Biochemist: The target is a DUF6974 domain-containing protein from Alphaproteobacteria, with this sequence: MASNTGFTNVSVQKFASEGDLALFERNWSEHRELVLRKLGEKGLVGFTAHQVWNQDENLTRMYIFEYESPEAVKACIPVWKELETAIFGGIAMKLTAYRGVTVESWKRD

The starting binder is an antibody Fv: VH: QVQLVQSGAEVKKPGSSVKVSCKASGGTFGSFAIHWVRQAPGQGLEWIGRIYPDDGDANYNQKFKGRATITADKSTSTAYMELSSLRSEDTAVYYCARAQSYQWSIFEYWGQGTLVTVSS VL: QIQLTQSPSSLSASVGDRVTITCSASSSNLELYWYQQKPGKAPKAWIYYDFVLASGVPSRFSGSGSGTDYTLTISSLQPEDFATYYCQQELNDLWTFGGGTKVEIK

A model of the two together, with the target as the first chain:
């Protein structure tokens, strides 16, 4: 049900090198099922990963996390803290997060 | 794991400048911002600014624009904060700090602090 | 620029007391942090994002908040909890701290 999103985190990650990007994508691939399951138990309702085409010679990724509420994103912080070294450790990048309450949504059925 | 070691205490005259260093060891340098925070005696914490050493991108608290200059040297894993036109009100402990994580805007790593005393 | 107003600026309490300190933000945001600082030492990260305790922080500490109002609570004050507590936030690549709340022994 696409209509249950209440709060969205968009993480834009600009990697310092192709090596850093490859390491991140490997780490994410190895942990994503556990991460998404634990987040889902605390109110994550959606996730998408995007290759950004109009930035930085293909060294930019956009990850969208949809939560059922602002309280859900806070409840998920311990999950992120538990797993952040495994996902982000040793990787050179800049991460910019945009977090906001959903004020309008539409999806084609 | 990450350690931040700062230069020693300084005594300065009003109108002069001070440059405090912060040497990082352990962990990834360059892609984490190094922040500068000061604390006057008996007072609260005040953010001065930060730098990303990889590209030299610096940003400052408006209060310190024009007087503070933050730089970094990747070859020595060292960040610097220079404060010019010193006044007695600039007497404070100056800290460098950084986050452990890319995701959160809290500083887990702090230098030991550098006392800068400005007196006539 | 965001202003953080802590209250009270200081308080005196006895071991075993329940202590609550407050941080009010000049606009709504959801990413408020707390530090503990003891005299002569650098601040320590204490509470993340309103209520998530840093590693090693005792469970007698808790945080809460919504809108512009945030609290740090100590359910039963211990001798090692006498310190100054600061709230902090970041918005638009600008960091601000509250003025601090000093918790002293009565």
């Amino acid at each position: 049900m696409a209509s249950n999103t209440g709060f969205t985190n968009v993480s834009v990650q600009k990697f310092a090198s192709e090596g850093d990007l490859a390491l991140f994508e490997r780490n994410w691939s190895e942990h994503r099922e556990l991460v998404l399951r634990k987040l889902g138990e605390k109110g994550l309702v959606g996730f998408t990963a995007h290759q950004v085409w109009n930035q930085d010679e293909n060294l930019t990724r956009m990850y969208i996390f949809e939560y059922e509420s602002p309280e859900a994103v806070k409840a998920c912080i311990p999950v992120w803290k538990e797993l952040e070294t495994a996902i982000f450790g040793g990787i050179a990048m800049k991460l910019t997060a945009y977090r906001g309450v959903t004020v309008e949504s539409w999806k084609r059925d | 794991q990450v350690q931040l070691v700062q230069s020693g205490a300084e005594v300065k005259k009003p109108g002069s400048s001070v440059k405090v260093s912060c040497k990082a060891s352990g962990g990834t340098f360059g892609s984490f911002a190094i922040h500068w925070v000061r604390q006057a005696p008996g007072q609260g914490l005040e953010w001065i600014g930060r730098i990303y050493p990889d590209d030299g991108d610096a940003n400052y608290n408006q209060k310190f624009k024009g007087r503070a200059t933050i730089t970094a040297d990747k070859s020595t894993s060292t960040a610097y904060m220079e404060l010019s036109s010193l006044r007695s009100e600039d007497t404070a402990v100056y800290y460098c700090a950084r986050a452990q994580s890319y995701q959160w805007s809290i500083f887990e790593y702090w230098g030991q602090g550098t006392l800068v005393t400005v007196s006539s | 620029q965001i202003q953080l107003t802590q209250s009270p600026s200081s308080l005196s309490a006895s071991v075993g007391d329940r202590v609550t300190i407050t941080c009010s933000a000049s606009s709504s945001n959801l990413e408020l942090y707390w530090y503990q600082q003891k005299p002569g030492k650098a601040p320590k990260a204490w509470i993340y994002y309103d209520f998530v305790l840093a590693s090693g922080v005792p469970s007698r500490f808790s945080g809460s908040g919504s809108g512009t109002d945030y609290t740090l609570t100590i359910s039963s004050l211990q001798p090692e909890d006498f310190a100054t507590y600061y709230c902090q936030q970041e918005l638009n690549d600008l960091w601000t701290f509250g003025g601090g709340t000093k918790v002293e022994i009565k």

Where on the target does it sit?

Structural biologist: The site spans a helical stretch from Val73 to Phe88, a loop from Gly90 to Ala92, and strand residues including Met93, Lys94 and Arg99. All structures and binding outcomes here are computational estimates, not measurements. Binder residues carry HC or LC for heavy or light chain, and unlabelled residues are the target's. Numbering is sequential along each chain.

Biochemist: The first round puts aspartate in place of HC Tyr52 and glutamine in place of HC Asp55. What happens?

Structural biologist: The tyrosine rests against Lys94, and HC Asp55 forms a salt bridge with it. The variant is expected to be a weaker binder than the start, which remains the incumbent. HC Asp52 takes up a salt bridge, but HC Gln55 only grazes the lysine. Relocating the charge apparently does not make up for the lost packing.

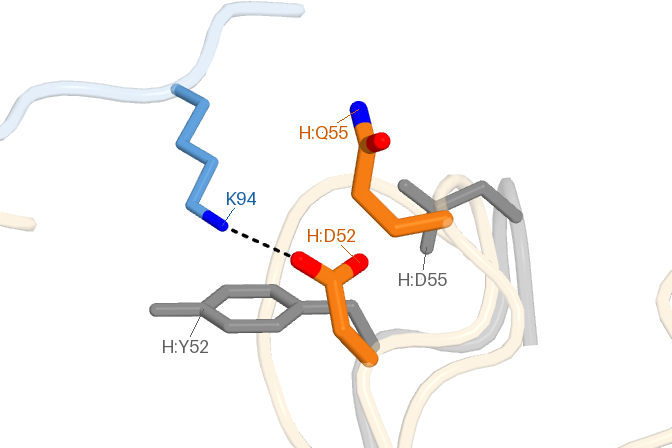
Aspartate in place of HC Tyr52 and glutamine in place of HC Asp55 beside Lys94, with old side chains gray, new ones orange and the target blue. Each close-up shows one of several predicted models, with close polar atoms joined by dashes; a bond that most other predictions lack is treated as absent in the text.

Biochemist: What about tryptophan in place of LC Tyr48 and glutamine in place of LC Val52?

Structural biologist: The framework tyrosine touches Lys81, and the CDR-L2 valine meets Ile77 and Pro78. A much weaker binder is expected. The pose shifts, with both new residues against Lys74 and the tryptophan also on Ile77, while HC Ser101 loses its hydrogen bond to Glu84. The added bulk may displace the antibody.

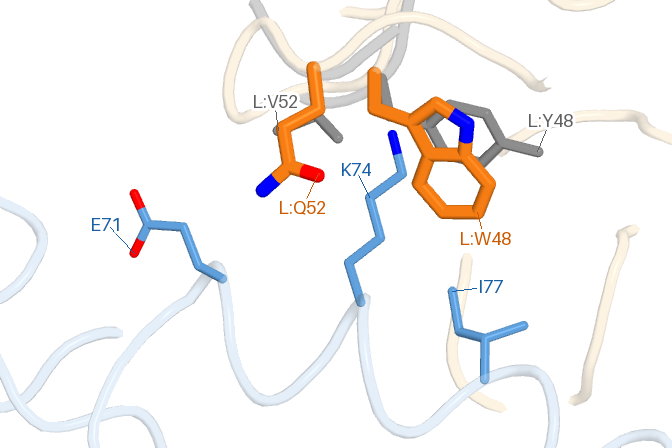
Tryptophan in place of LC Tyr48 and glutamine in place of LC Val52 near Glu71, Lys74 and Ile77, with the old binder overlaid on the new pose.

Biochemist: And isoleucine in place of HC Thr28, with phenylalanine in place of HC Asp54?

Structural biologist: The CDR-H1 threonine just brushes Gly90, and the CDR-H2 aspartate has no lasting contact. This pair is expected to give a stronger binder and becomes the incumbent. HC Ile28 covers Gly90 through Ala92, while HC Phe54 nestles against Lys14, Phe15, Ala16, Met93 and Lys94. Both plausibly bury unused surface, though this round cannot divide the credit.

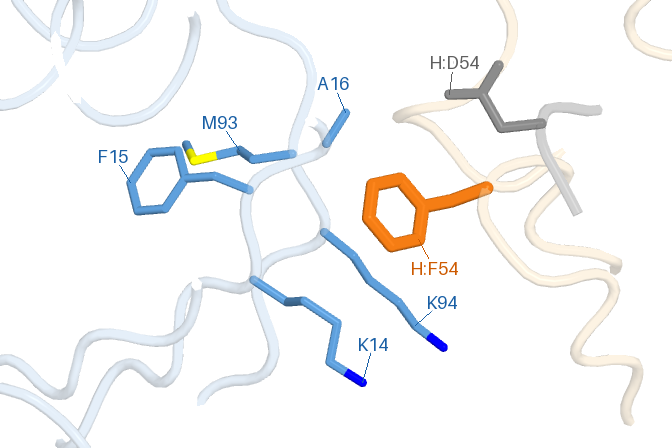
Phenylalanine in place of HC Asp54, with Lys14, Phe15, Ala16, Met93 and Lys94.

Biochemist: Next come threonine in place of HC Ser31, aspartate in place of HC Tyr102 and arginine in place of LC Glu31.

Structural biologist: The serine hydrogen-bonds to the Met93 backbone. The CDR-H3 tyrosine bonds to the Ile91 backbone and lies against Phe88, Met93 and Leu95, and the glutamate pairs with Arg99. Expect a much weaker binder. In a different pose, HC Thr31 bonds to Ile91, HC Asp102 keeps only Leu95, and LC Arg31 disengages. Charge on a hydrophobic patch and a broken salt bridge could both contribute.

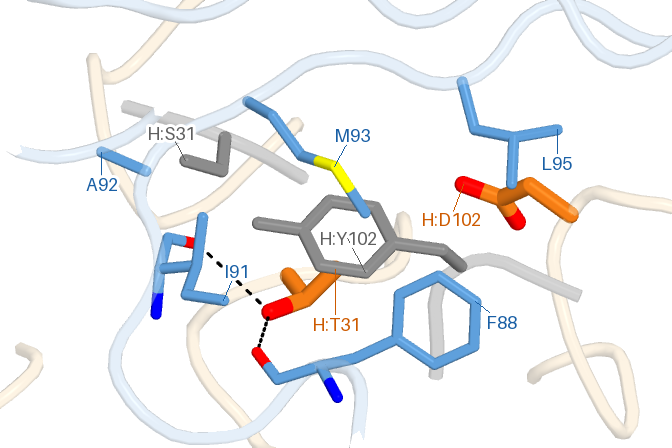
Aspartate in place of HC Tyr102 and threonine in place of HC Ser31, near Phe88, Ile91, Met93 and Leu95.

Biochemist: How about threonine in place of HC Ile28, tryptophan in place of HC Gln103 and proline in place of LC Phe51?

Structural biologist: The isoleucine covers the target loop, the glutamine touches Trp80 and Phe88 and bonds to Glu84, and the phenylalanine leans on Lys74. The result is expected to be a weaker binder. HC Trp103 reaches Asn9, Phe65 and Trp80, but HC Thr28 only skims the loop and LC Pro51 loses contact. Those losses may outweigh the new packing.

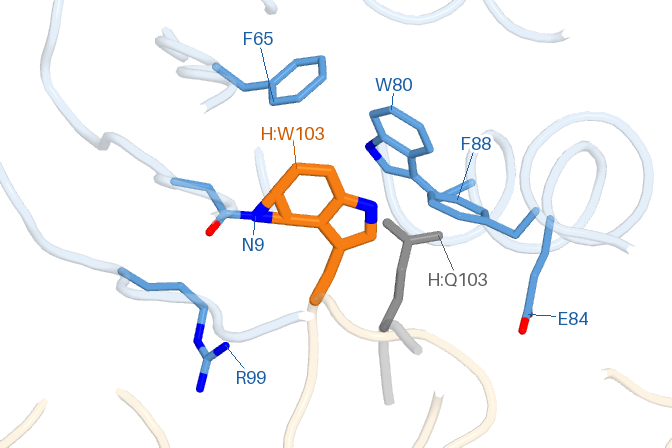
Tryptophan in place of HC Gln103, with Asn9, Phe65, Trp80, Glu84, Phe88 and Arg99.

Biochemist: What does tyrosine in place of HC Phe54 do?

Structural biologist: The phenylalanine spans Lys14 through Ala16, Met93 and Lys94. With tyrosine, a weaker binder is expected. The ring keeps only Ala16 and Lys94, and HC Ile28 loses some loop packing, suggesting that the hydroxyl fits poorly here.

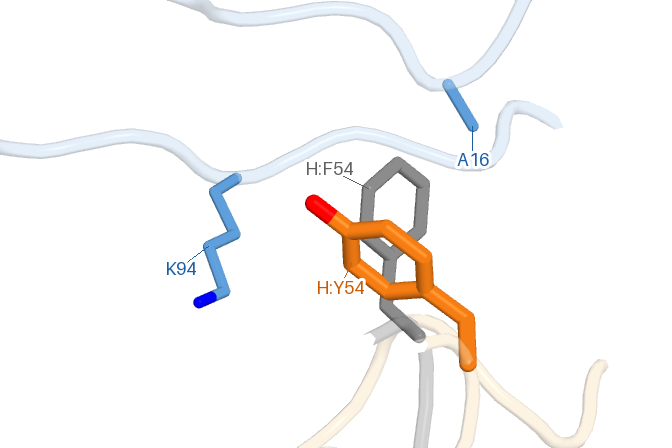
Tyrosine in place of HC Phe54 near Ala16 and Lys94, with the old binder overlaid on the new pose.

Biochemist: And asparagine in place of HC Ser31?

Structural biologist: That CDR-H1 serine bonds to the Met93 backbone. The mutation is expected to make a stronger binder and is carried forward. Asparagine bonds to the backbones of both Ile91 and Met93. Its longer amide may bridge them more readily, although HC Tyr102 gives up its own bond to Ile91.

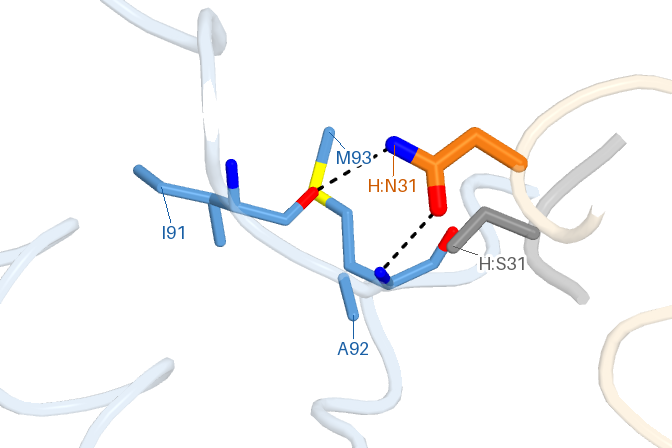
Asparagine in place of HC Ser31, beside Ile91, Ala92 and Met93.

Biochemist: What about asparagine in place of HC Asp55?

Structural biologist: The aspartate lies against Lys94 in a salt bridge. This variant is expected to be a much weaker binder. Asparagine makes no stable contact, and the positive HC Arg50 ends up near Lys94. Since the side chain's size hardly changes, the missing negative charge is the likely cause.

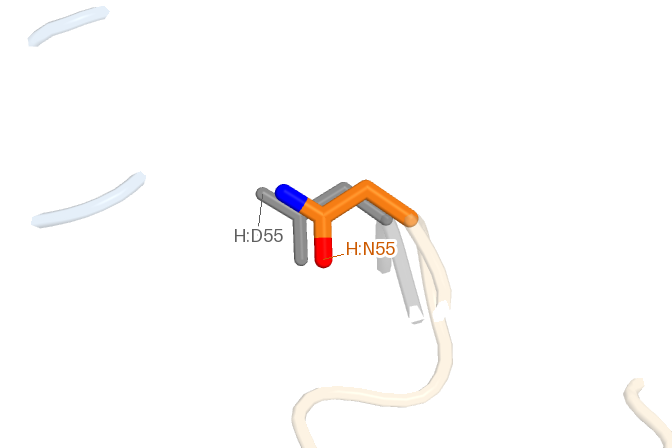
Asparagine in place of HC Asp55, with the old binder overlaid on the new pose and no target residue close enough to draw.

Biochemist: Suppose we have serine in place of HC Asn31 and valine in place of LC Tyr33.

Structural biologist: The asparagine bonds to the Ile91 and Met93 backbones, while the tyrosine has no regular partner. Expected binding is about the same, so the incumbent stays. Serine reaches both backbones this time, so that bridge alone does not explain asparagine's earlier advantage.

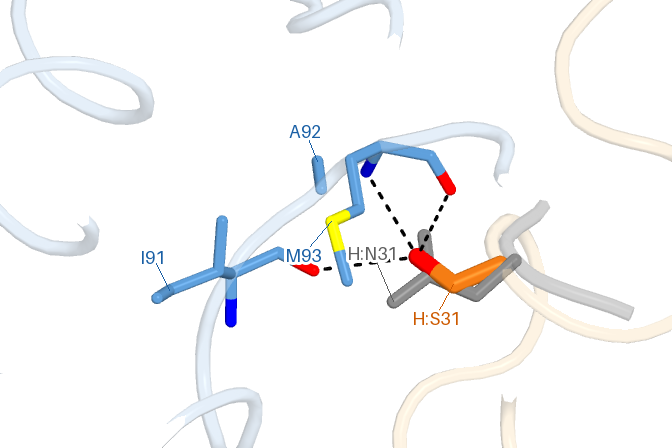
Serine in place of HC Asn31, beside Ile91, Ala92 and Met93.

Biochemist: Then threonine in place of HC Asp57, isoleucine in place of HC Ser101 and leucine in place of LC Tyr49?

Structural biologist: The aspartate pairs with Lys94, the serine bonds to Glu84, and the tyrosine rests on Lys74 and Ile77. Together the mutations are expected to give a weaker binder. LC Leu49 preserves that packing and adds a backbone hydrogen bond with Lys74, but HC Thr57 scarcely reaches Lys94 and HC Ile101 meets Lys81 instead of Glu84. The lost polar interactions are plausible causes.

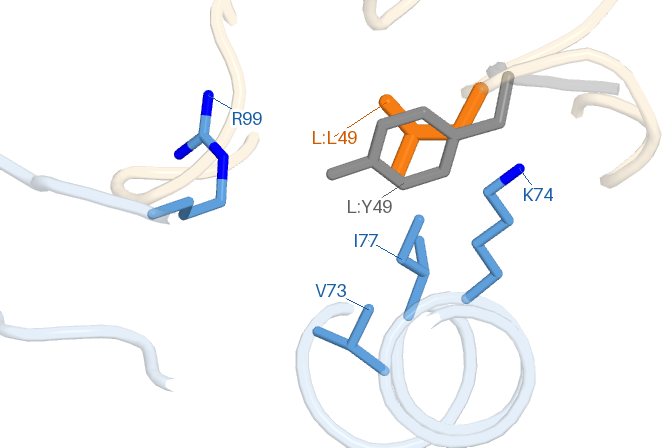
Leucine in place of LC Tyr49, with Val73, Lys74, Ile77 and Arg99.

Biochemist: What follows from leucine in place of HC Asn31 and phenylalanine in place of HC Glu108?

Structural biologist: The asparagine holds the Ile91 and Met93 backbones, and the CDR-H3 glutamate forms a salt bridge with Lys81. The expectation is a much weaker binder. HC Leu31 touches Gly90, and HC Phe108 hardly meets Lys81. Neither side chain can hydrogen-bond, which may explain the drop, but their effects are not separated.

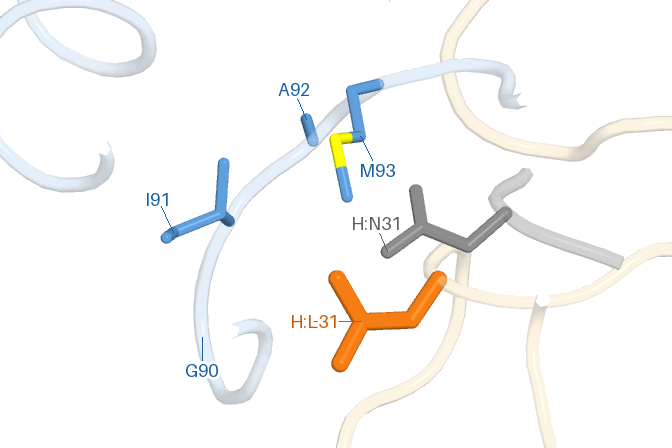
Leucine in place of HC Asn31, beside Gly90 through Met93.

Biochemist: Now take asparagine in place of HC Phe54, phenylalanine in place of HC Tyr102 and leucine in place of LC Tyr48.

Structural biologist: HC Phe54 fills the patch around Phe15, HC Tyr102 contacts Glu84, Phe88 and Met93, and LC Tyr48 meets Ile77 and Lys81. This design is expected to be a much weaker binder. The pose moves: HC Asn54 bonds to the Met93 backbone, HC Phe102 touches Phe88 and Leu95, and LC Leu48 loses contact. Lost aromatic packing probably contributes.

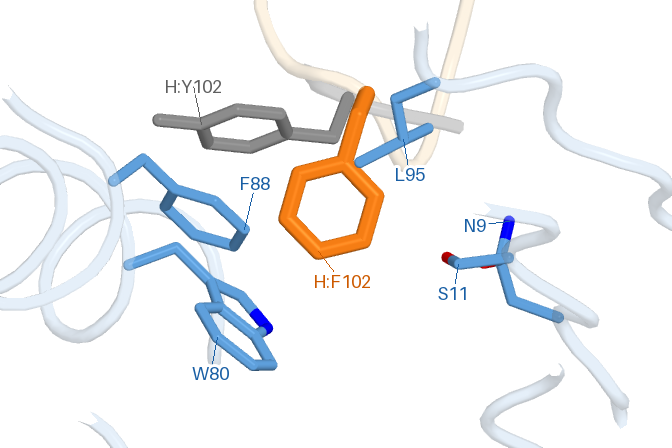
Phenylalanine in place of HC Tyr102 near Trp80, Phe88 and Leu95, with the old binder overlaid on the new pose.

Biochemist: And asparagine in place of HC Phe54 by itself?

Structural biologist: The ring contacts Lys14 through Ala16, Met93 and Lys94. Here too, a much weaker binder is expected. Asparagine finds no lasting partner, and contacts elsewhere are unchanged, which points to the ring's packing as a major contribution.

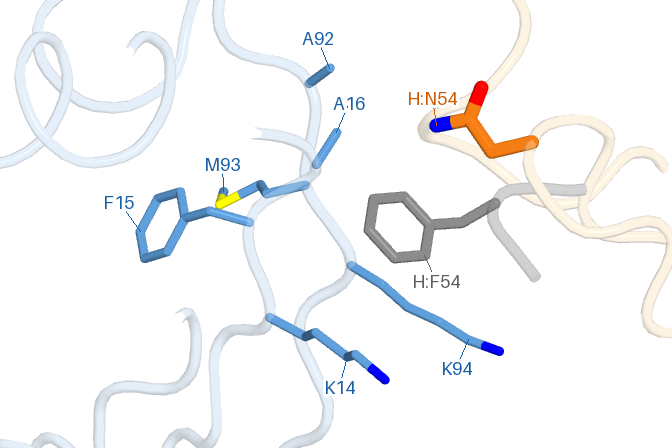
Asparagine in place of HC Phe54, with Lys14 through Ala16 and Ala92 through Lys94.

Biochemist: How does aspartate in place of HC Glu108 fare?

Structural biologist: The glutamate pairs with Lys81. The variant is expected to be a comparable binder and is not kept. The shorter aspartate hardly reaches the lysine, so that salt bridge seems dispensable.

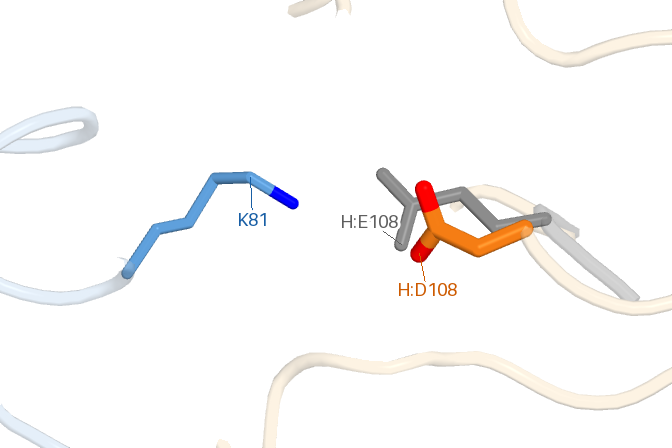
Aspartate in place of HC Glu108, beside Lys81.

Biochemist: And leucine in place of HC Trp104?

Structural biologist: This CDR-H3 tryptophan lies on Ile77 and Trp80. Predicted binding is essentially unchanged, and the incumbent stands. Leucine retains Ile77, while HC Tyr102 picks up Leu95. A smaller hydrophobic residue may suffice, perhaps helped by its neighbours.

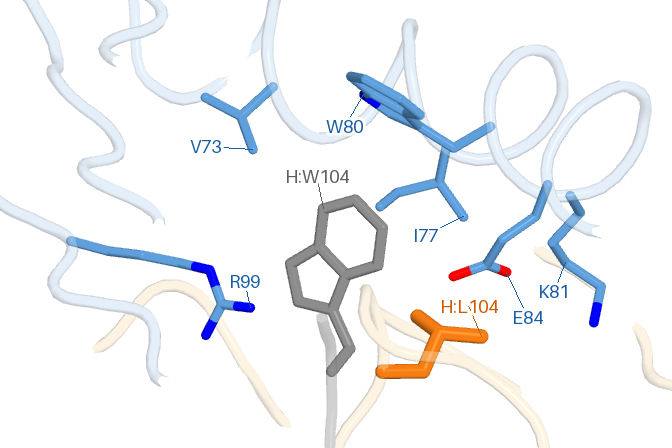
Leucine in place of HC Trp104, with target residues including Ile77, Trp80 and Arg99.

Biochemist: What about lysine in place of LC Tyr33?

Structural biologist: The CDR-L1 tyrosine has no consistent contact. A similar binder is expected, so the tyrosine stays. Lysine does not engage the target either, suggesting that this position contributes little directly.

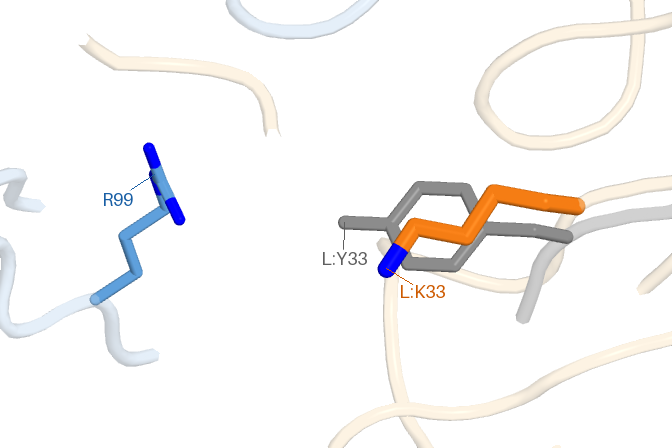
Lysine in place of LC Tyr33, with Arg99.

Biochemist: Next are isoleucine in place of HC Gly30, leucine in place of HC Tyr102 and phenylalanine in place of LC Leu30.

Structural biologist: Of these, only the tyrosine reliably touches the target, at Glu84, Phe88 and Met93. The combination is expected to be a stronger binder and becomes the incumbent. HC Leu102 fits against Phe88, Met93 and Leu95, LC Phe30 reaches Phe7, Val73 and Lys74, and HC Ile30 brushes Ala16 and Ala92. Broader hydrophobic packing is the likely reason, though no single mutation can claim it.

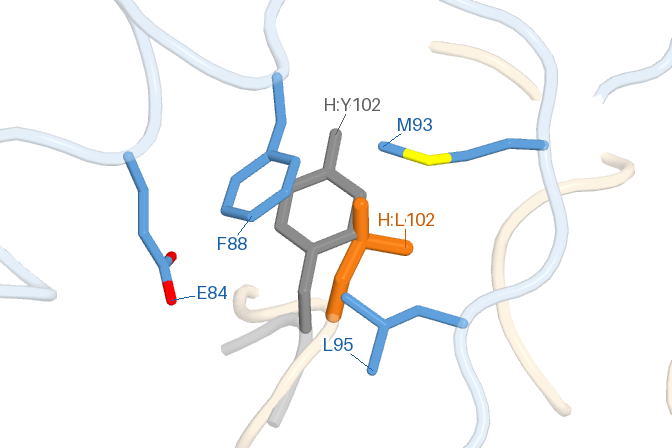
Leucine in place of HC Tyr102, with Glu84, Phe88, Met93 and Leu95.

Biochemist: And leucine in place of HC Gln103?

Structural biologist: The glutamine touches Trp80, bonds to Glu84 and uses its backbone to bond with Arg99. The variant is expected to bind about equally well and is not adopted. Leucine keeps the Trp80 and Arg99 contacts and adds Phe88, perhaps offsetting the lost bond to Glu84.

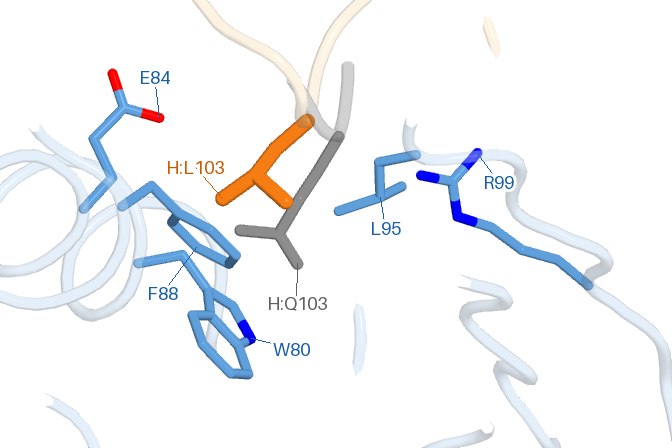
Leucine in place of HC Gln103, with Trp80, Glu84, Phe88, Leu95 and Arg99.

Biochemist: Which design comes out best overall?

Structural biologist: The one carrying HC Ile28, HC Ile30, HC Asn31, HC Phe54, HC Leu102 and LC Phe30. It is expected to be a much stronger binder than the start, and its interface is predicted with confidence. Its sequence is: VH: QVQLVQSGAEVKKPGSSVKVSCKASGGIFINFAIHWVRQAPGQGLEWIGRIYPFDGDANYNQKFKGRATITADKSTSTAYMELSSLRSEDTAVYYCARAQSLQWSIFEYWGQGTLVTVSS VL: QIQLTQSPSSLSASVGDRVTITCSASSSNFELYWYQQKPGKAPKAWIYYDFVLASGVPSRFSGSGSGTDYTLTISSLQPEDFATYYCQQELNDLWTFGGGTKVEIK

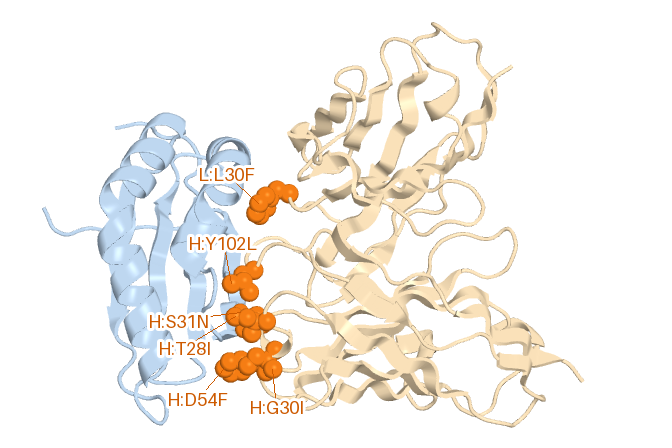
The final complex, with the target pale blue, the binder pale orange and side chains that differ from the start as orange spheres.

Biochemist: So what does this target want from a binder?

Structural biologist: The predictions most clearly favor phenylalanine at HC 54, against the patch around Phe15, and a negative charge at HC 55 for Lys94. At HC 31 they favor a small polar side chain that bonds to the target backbone, with asparagine ahead in the direct comparison.

Combined mutations suggest hydrophobic residues at HC 28 for the loop, HC 102 for Phe88, Met93 and Leu95, and LC 30 for Phe7 and Val73. With the same caution, they support keeping HC Tyr52 and HC Asp57 on Lys94, HC Ser101 on Glu84, LC Glu31 on Arg99 and LC Tyr48 on Lys81. HC 103, HC 104, HC 108 and LC 33 tolerate some change.

The predictions argue against tyrosine or asparagine at HC 54 and against neutralizing HC Asp55. Less directly, they disfavor charge at HC 102, a positive residue facing Arg99, and extra bulk at LC 48 and LC 52.